# Nanobody variants against a Cyanovirin-N domain-containing protein

Target sequence: MKTSFIALAMASVSFAAITPDMHQAGLARAPTGKGNVYWHTCGNCKCNASGSREGFTGDSGCMQIDGNIRALGLTRTGSKQTTCSVFTSNNCSGGVAQSVGVGSGTYACTALNQNSGSIRCYYNA

Starting nanobody: QLQLVESGGGLVQAGGSMRLSCAASRNITDYWVGWHRQAPGKQRELVAKIFYEISIYADSVKGRFTISRDNTKNTVYLQMNSLKVEDTAVYYCAAGRGPSDWDYWGQGTQVTVSS

The two are predicted to dock like this:
Amino acid sequence: MKTSFIALAMASVSFAAITPDMHQAGLARAPTGKGNVYWHTCGNCKCNASGSREGFTGDSGCMQIDGNIRALGLTRTGSKQTTCSVFTSNNCSGGVAQSVGVGSGTYACTALNQNSGSIRCYYNA
Amino acid sequence: QLQLVESGGGLVQAGGSMRLSCAASRNITDYWVGWHRQAPGKQRELVAKIFYEISIYADSVKGRFTISRDNTKNTVYLQMNSLKVEDTAVYYCAAGRGPSDWDYWGQGTQVTVSS
Repeated sequence: MKTSFIALAMASVSFAAITPDMHQAGLARAPTGKGNVYWHTCGNCKCNASGSREGFTGDSGCMQIDGNIRALGLTRTGSKQTTCSVFTSNNCSGGVAQSVGVGSGTYACTALNQNSGSIRCYYNA
Repeated sequence: QLQLVESGGGLVQAGGSMRLSCAASRNITDYWVGWHRQAPGKQRELVAKIFYEISIYADSVKGRFTISRDNTKNTVYLQMNSLKVEDTAVYYCAAGRGPSDWDYWGQGTQVTVSS
């Protein structure tokens, strides 16, 4: 439940008057970043995503996708390399058919180059 | 910091349309921006969110609402069509650096759909 912010906007300062155990330096947004992946039936990510996995902090594990997926959108909240391996099988076996990733910046949309059945993504720490 | 100001709310008849605007005080290109709503007695819920060309909608509004943005005006819009009485709520604009991290909130604008 990430809505805690609302209450916080009001409470504004949990320890502000006092401590910043939120010394947050490391906390802001976050010393630990996250990857997010969205899959789309169009080739340009401009249609609504038909599925997603948000918030992976390392290996996402294998995710099955439909064979009609034509593009992946990848985003991240930190700066570490965020990539997905794409497979024609539906269980991430049989070798990587395509590797996609966020280059510079915080977002990339990449068209898939063939029919694919699964993906596995990484937010490299 | 980042300030968000909603506008465009008001009274509308069921079946009608309305467009909400969320003006940001600075560039929001690398922010997720989302519209949330809270009906009386209910918890606030995400209605739609946008980041670059990614748009995601709650099931209850798919096909009727469209979120969009104009980066040259630092503004995000919610076009609401085919409005229903159950769409009555205070609508809030929120922004953050992740798809569920809503760090900044506007004050809200009331939308009332009359039958």

The site combines target strands, carrying Asn36, Tyr38, Glu54, Thr75, Thr77 and Tyr107, with loop residues Cys45 to Ala49 and Thr106. The binder's CDR2 supplies most of the starting contacts, with CDR1 and CDR3 adding the rest. Numbering is sequential along each chain and follows no antibody scheme.

Every structure and binding outcome here is a computed prediction, not a measurement. Each candidate is made from the best design so far, called the reference, and compared with it.

## 1. E53D and D103K

For E53D with D103K, the predicted result is parity with the reference. Binder Asp53 keeps the glutamate's contacts with target Lys46 and Tyr107, adding a contact with Cys45 and a salt bridge to Lys46, without a net benefit. Binder position 103 has no lasting contact as either residue. Neither replacement is kept.

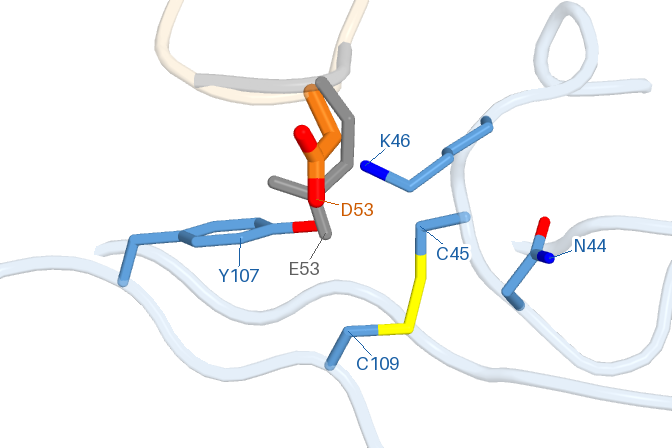
E53D near target Cys45, Lys46 and Tyr107, with the old side chain gray, the new one orange and target residues blue. Dashes in these pictures mark polar contacts in a single prediction; some don't hold up in repeat predictions, and the text doesn't count them.

## 2. R97L and P99D

Judged against the reference, R97L with P99D weakens predicted binding. Binder Arg97 only grazes target Thr77, while Pro99 rests against target Asn36 and Glu54. The candidate cannot be placed reliably. An aspartate might repel that glutamate, but the two replacements are not separated, and both are dropped.

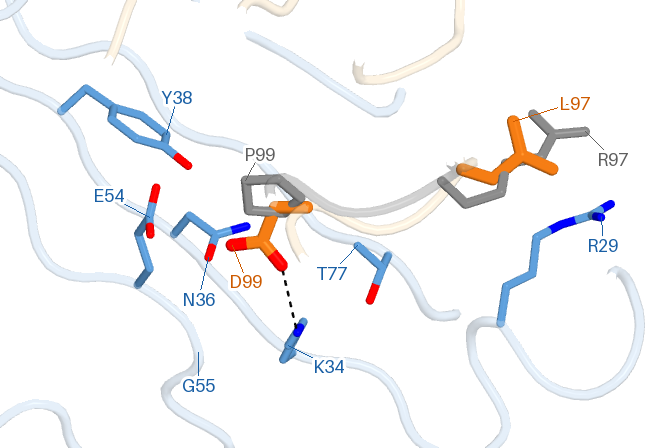
R97L and P99D with target Lys34, Asn36, Glu54 and Thr77.

## 3. K49Q and P99Q

Relative to the reference, K49Q with P99Q is expected to bind far worse. A neutral glutamine cannot reproduce the salt bridge from binder Lys49 to target Glu54, and replacing Pro99 removes a rigid ring from beside the same residue. Either could matter, but there is no dependable model of the new complex. The reference stands.

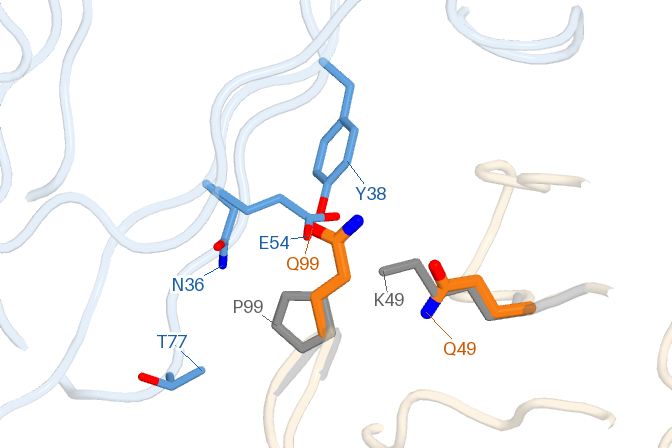
K49Q and P99Q laid onto the earlier design's pose, near target Asn36, Tyr38 and Glu54.

## 4. I54V and S100K

The computed verdict on I54V with S100K is neutral. The smaller Val54 still meets target Tyr38 and Tyr107, and Lys100 lies against target Glu54, which serine only brushes. The pose shifts and binder Tyr52 gains a hydrogen bond to target Thr106. With no overall advantage, the pair is not carried forward.

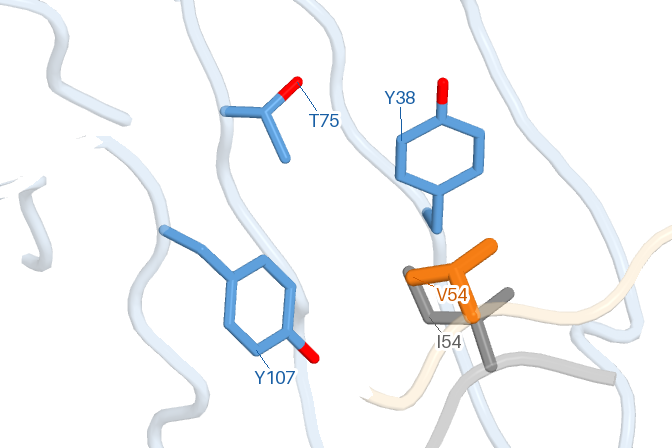
I54V with target Tyr38, Thr75 and Tyr107.

## 5. R97Q

Modelled binding for R97Q comes out level with the reference, which stays. Like arginine, Gln97 makes only glancing contact with target Thr77, and it also skims target Pro31. The positive charge here appears to contribute little.

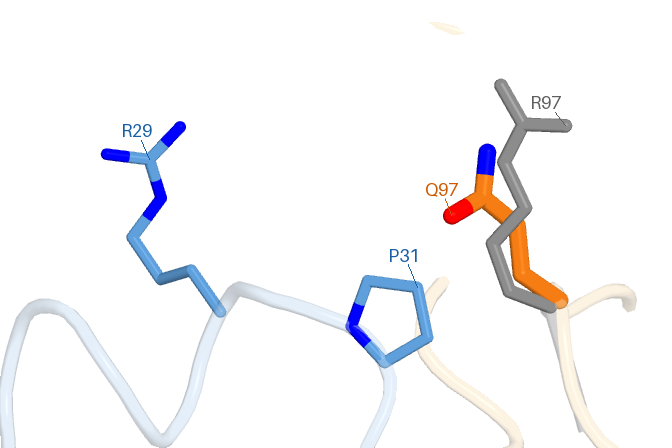
R97Q with target Arg29 and Pro31.

## 6. S55Q

Compared with the reference, S55Q brings no change in predicted binding. Binder Ser55 lightly touches target Asn48 and Ala49, and glutamine lightly touches Asn48 alone. The longer polar side chain finds no new partner and is not adopted.

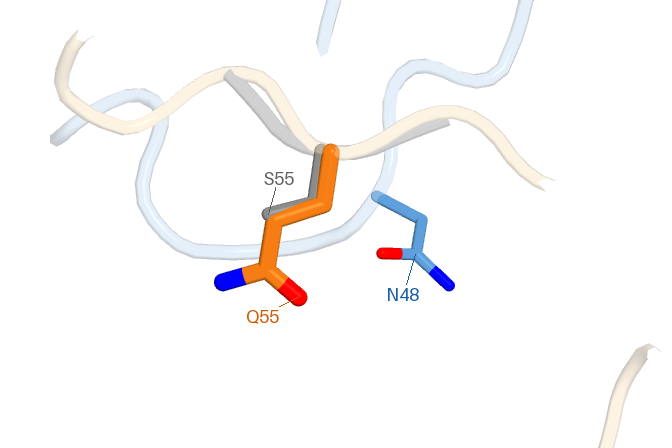
S55Q beside target Asn48.

## 7. Y52D and E53D

Y52D with E53D is predicted to bind far worse than the reference and is discarded. Both original residues lean on target Tyr107, whereas the candidate's placement is uncertain. Since E53D is tolerated in candidate 1, the likelier cause is trading the ring at binder position 52 for a small, charged group that is costly to bury.

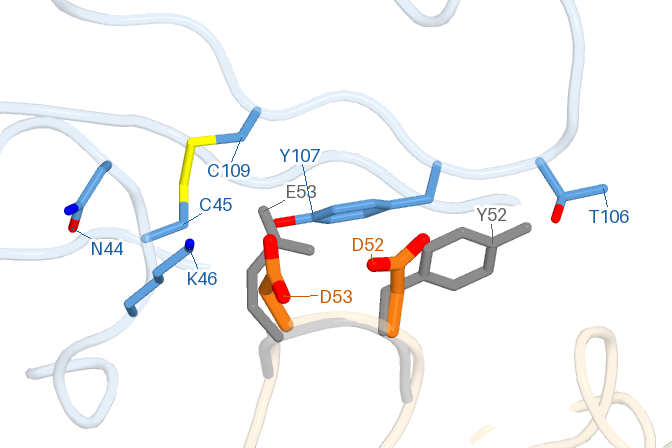
Y52D and E53D with target Lys46, Thr106 and Tyr107.

## 8. Y104M

Y104M receives a neutral prediction. Neither tyrosine nor methionine at this CDR3 position holds a steady contact with the target, so the interface has little to lose or gain. The reference is unchanged.

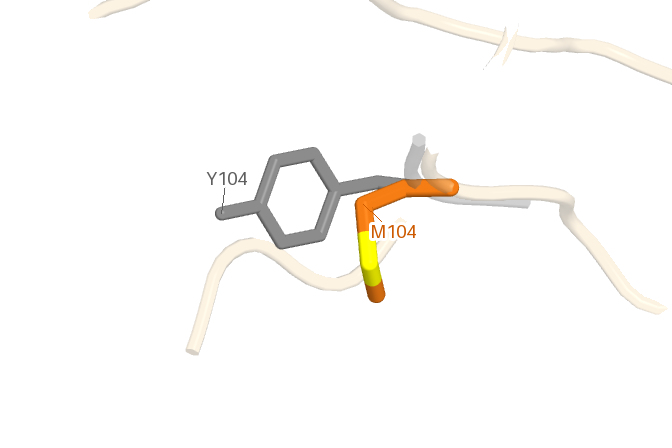
Y104M, with no target residue close enough to be drawn.

## 9. Y52F

For Y52F, computed binding matches the reference. Phenylalanine preserves the ring contact with target Tyr107, suggesting that the hydroxyl is dispensable. The pose shifts and binder Asp30 loses its hydrogen bond to target Thr106, at no evident net cost. The binder keeps Tyr52.

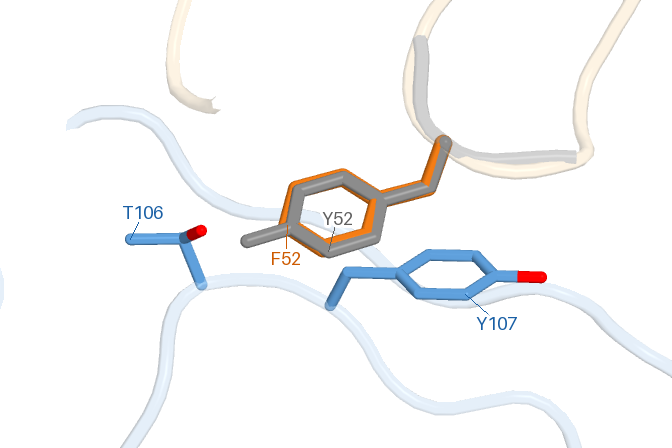
Y52F near target Thr106 and Tyr107, with the old binder laid onto the new pose.

## 10. I54D and S100Q

Set against the reference, I54D with S100Q greatly diminishes predicted binding. Binder Ile54 nestles against target Tyr38 and Tyr107, while Ser100 hardly reaches target Glu54. No reliable pose emerges for the candidate. A carboxylate plausibly suits the aromatic patch poorly, although S100Q may share the blame. Both are dropped.

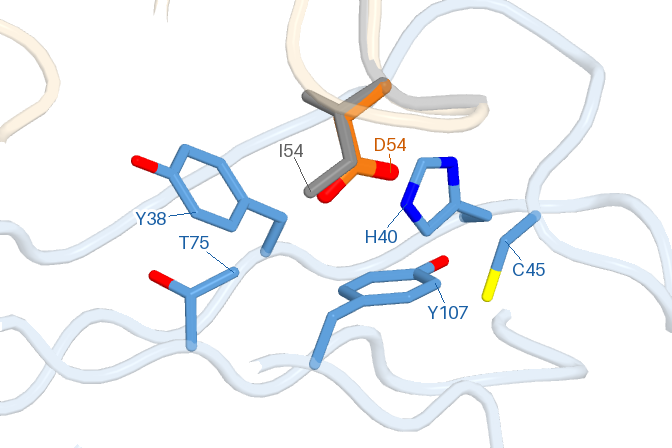
I54D laid onto the earlier design's pose, near target Tyr38, His40 and Tyr107.

## 11. W32V and R97T

W32V with R97T is expected to bind far worse than the reference, which is retained. Binder Trp32 lies against target Tyr38, and Arg97 only skims target Thr77. The new contacts cannot be established, but because position 97 accepts glutamine, losing the broad tryptophan ring is the more probable cause.

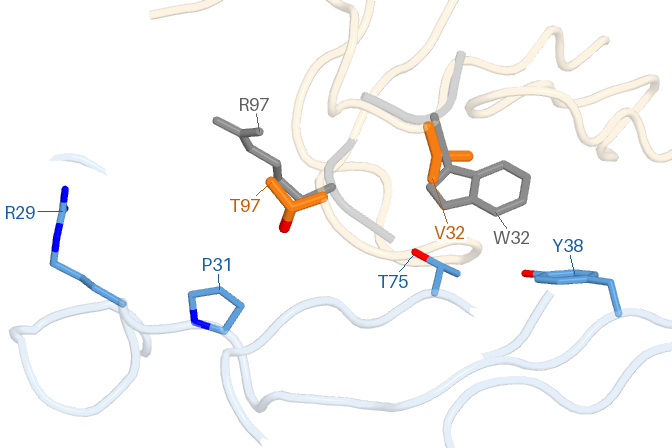
W32V and R97T with target Arg29, Pro31, Tyr38 and Thr75.

## 12. R97W and D101T

The verdict on R97W with D101T is a predicted loss. Trp97 exchanges arginine's faint contact with target Thr77 for contact with target His23, while binder position 101 stays unengaged. The pose shifts and the hydrogen bond from binder Asp30 to target Thr106 disappears. Candidate 9 loses that bond harmlessly, so the contacts leave the cause unclear. Neither replacement is kept.

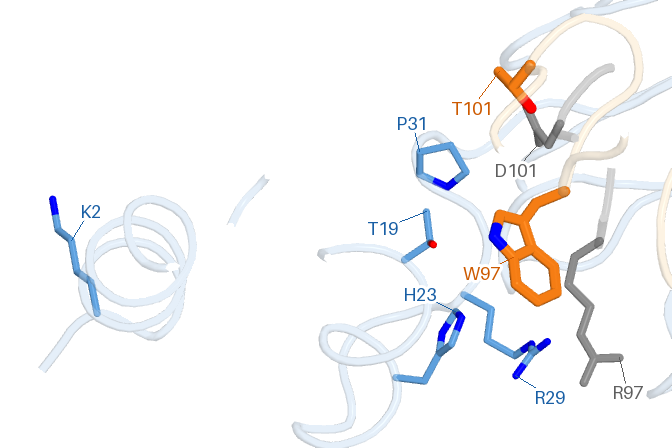
R97W and D101T with target His23, Arg29 and Pro31.

## 13. I54L

For I54L, the result is a gain in predicted binding over the reference. Leucine contacts target Tyr38 and Tyr107 just as isoleucine does. Its different branching may fit the rings better in this setting, though the contacts alone do not explain the gain. This candidate becomes the reference.

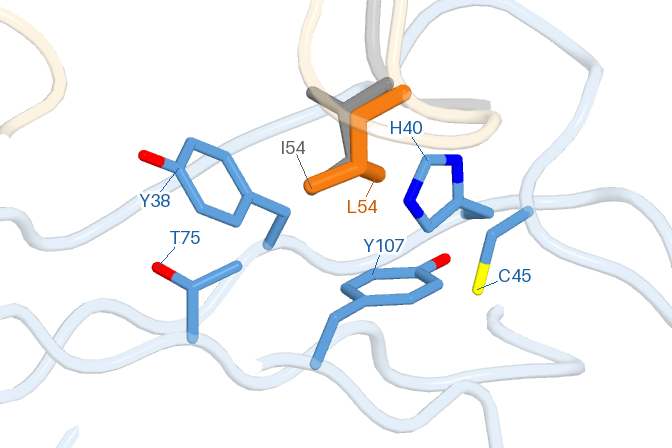
I54L with target Tyr38, His40 and Tyr107.

## 14. Y57T and G98E

Judged against the reference, Y57T with G98E improves modelled binding. Thr57 hydrogen-bonds to target Asn48, where tyrosine simply rests against it. Glu98 lies along target Thr77 and hydrogen-bonds to it, whereas glycine scarcely reaches it.

Binder Ser55 also gains a backbone-to-backbone hydrogen bond with target Ala49, and binder Ser100 a hydrogen bond to target Glu54. Better polar pairing in both CDRs may explain the gain, but neither replacement is isolated. Both enter the reference.

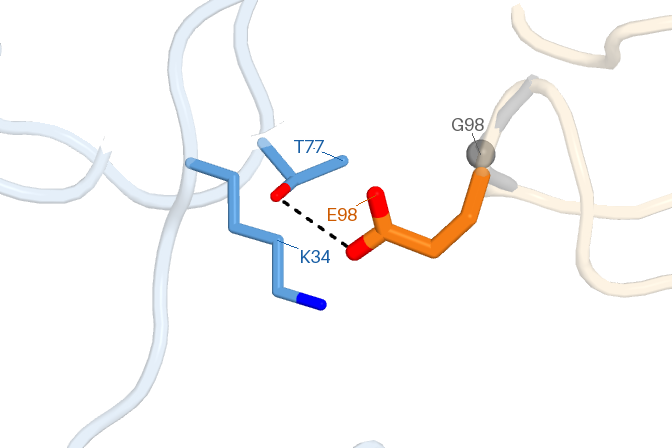
G98E near target Lys34 and Thr77, with the old binder laid onto the new pose.

## 15. Y52V and P99D

Relative to the reference, Y52V with P99D is predicted to bind far worse. Val52 still touches target Tyr107, but without a ring. In place of proline's nonpolar contacts, Asp99 forms a salt bridge with target Lys34 and a hydrogen bond to target Asn36, yet brings its negative charge close to target Glu54.

The pose shifts, parting binder Trp32 from target Tyr38 and breaking the hydrogen bonds from binder Glu98 and Ser100. The new attractions apparently cannot offset the repulsion and lost contacts, and the pair is discarded.

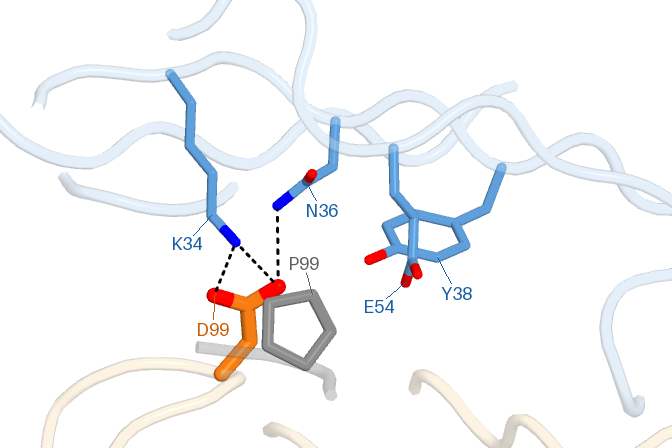
P99D with target Lys34, Asn36, Tyr38 and Glu54.

## 16. S55N and E98T

S55N with E98T is computed to be a loss. Asn55 preserves the backbone bond with target Ala49. Thr98 still contacts target Thr77 but lacks glutamate's hydrogen bond, and binder Ser100 loses its bond to target Glu54. These missing bonds may contribute, though an effect of Asn55 cannot be excluded. The reference stands.

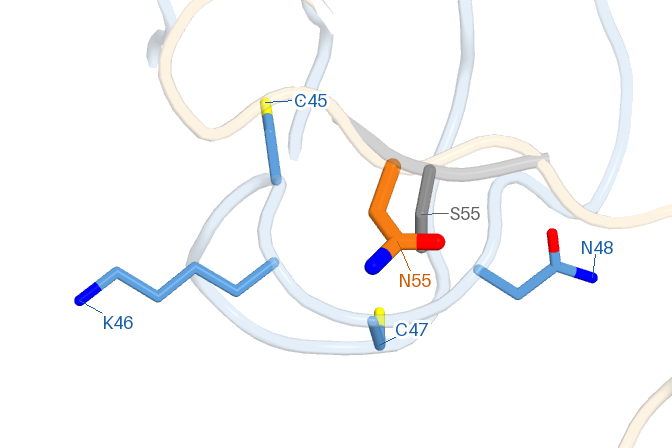
S55N beside target Cys45, Lys46, Cys47 and Asn48.

## 17. L54I and I56V

For L54I with I56V, predicted binding rises above the reference. Binder Leu54 touches target Tyr38, His40 and Tyr107 in the reference, and isoleucine swaps the His40 contact for target Gly73. Val56 stays against target Tyr38, and binder Asp30 gains a hydrogen bond to target Thr106.

Since leucine is favored in candidate 13, the best shape at position 54 may depend on its neighbors, or Val56 may outweigh a cost of the reversal. This candidate becomes the reference.

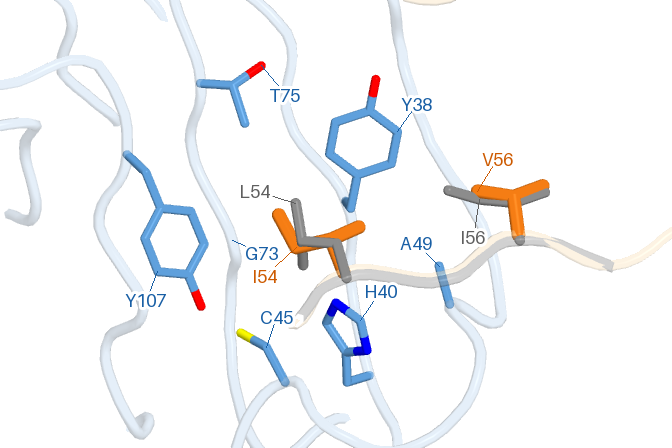
L54I and I56V with target Tyr38, His40, Gly73 and Tyr107.

## 18. E53W and S55T

Compared with the reference, E53W with S55T sharply reduces expected binding. Binder Glu53 contacts target Cys45, Lys46 and Tyr107, but tryptophan retains only Lys46, and binder Asp30 loses its bond to target Thr106. Thr55 keeps serine's hydrogen bonds with target Asn48 and Ala49, which makes the bulky Trp53 the likelier cause. Both are dropped.

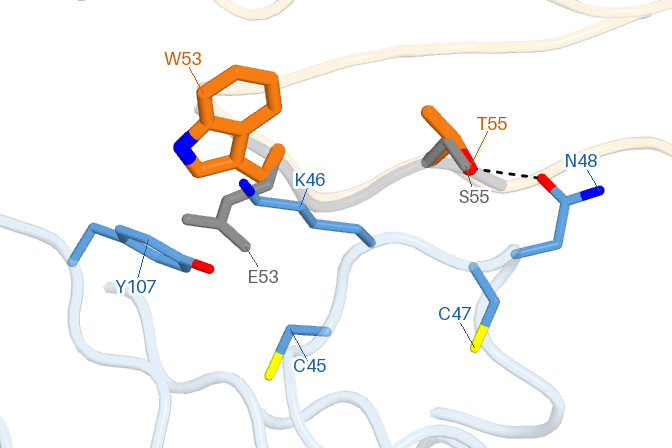
E53W and S55T with target Cys45, Lys46, Asn48 and Tyr107.

## 19. E53D and E98G

E53D with E98G is predicted to bind about as well as the reference. Asp53 keeps target Cys45 and Lys46 but loses Tyr107, and Gly98 gives up the hydrogen bond and most contact with target Thr77. The hydrogen bonds from binder Asp30 and Ser100 also vanish. The contacts do not explain the parity, which cautions against treating these bonds as essential. The reference is retained.

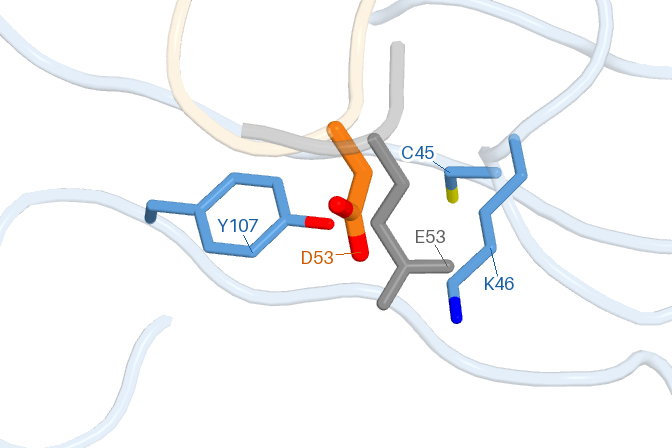
E53D with target Cys45, Lys46 and Tyr107.

## The overall best design

Candidate 17 ranks highest, with a confidently modelled interface and far better predicted binding than the start. It carries I56V, Y57T and G98E, with position 54 back at isoleucine.

Final sequence: QLQLVESGGGLVQAGGSMRLSCAASRNITDYWVGWHRQAPGKQRELVAKIFYEISVTADSVKGRFTISRDNTKNTVYLQMNSLKVEDTAVYYCAAGREPSDWDYWGQGTQVTVSS

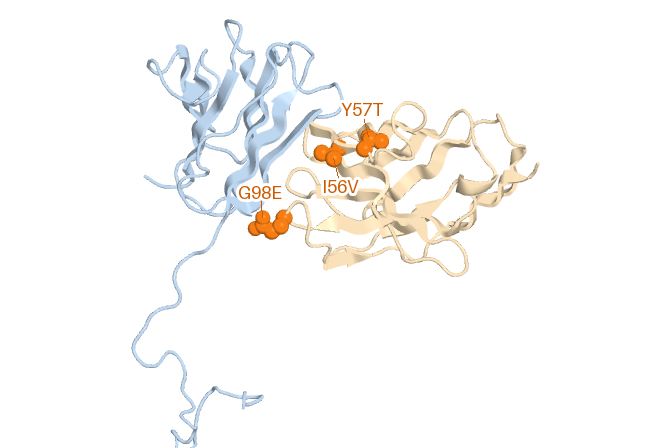
The whole final complex, with the target pale blue, the binder pale orange and side chains that differ from the start as orange spheres.

## What this target wants from a binder

The predictions favor nonpolar cover for target Tyr38, Thr75 and Tyr107. The binder provides it through Trp32, Phe51, an aromatic ring at 52, and aliphatic residues at 54 and 56, where isoleucine and valine are the best-ranked pair. Beside target Glu54, they favor keeping the binder's positive Lys49 and compact Pro99.

Along the target loop from Cys45 to Ala49, the favored binder residues are an acid at 53 and small hydroxyl-bearing side chains at 55 and 57. Binder Glu98 and Ser100 offer hydrogen bonds to target Thr77 and Glu54, although a candidate without these bonds ranks about the same. Binder positions 103 and 104 appear to matter little.

The changes to avoid, all inferred from paired replacements, are aspartate at binder positions 52, 54 or 99, a small residue at 32 or 52, a bulky one at 53, and losing Lys49 together with Pro99. Position 97 tolerates glutamine, but both candidates with a large hydrophobic residue there are predicted to bind worse.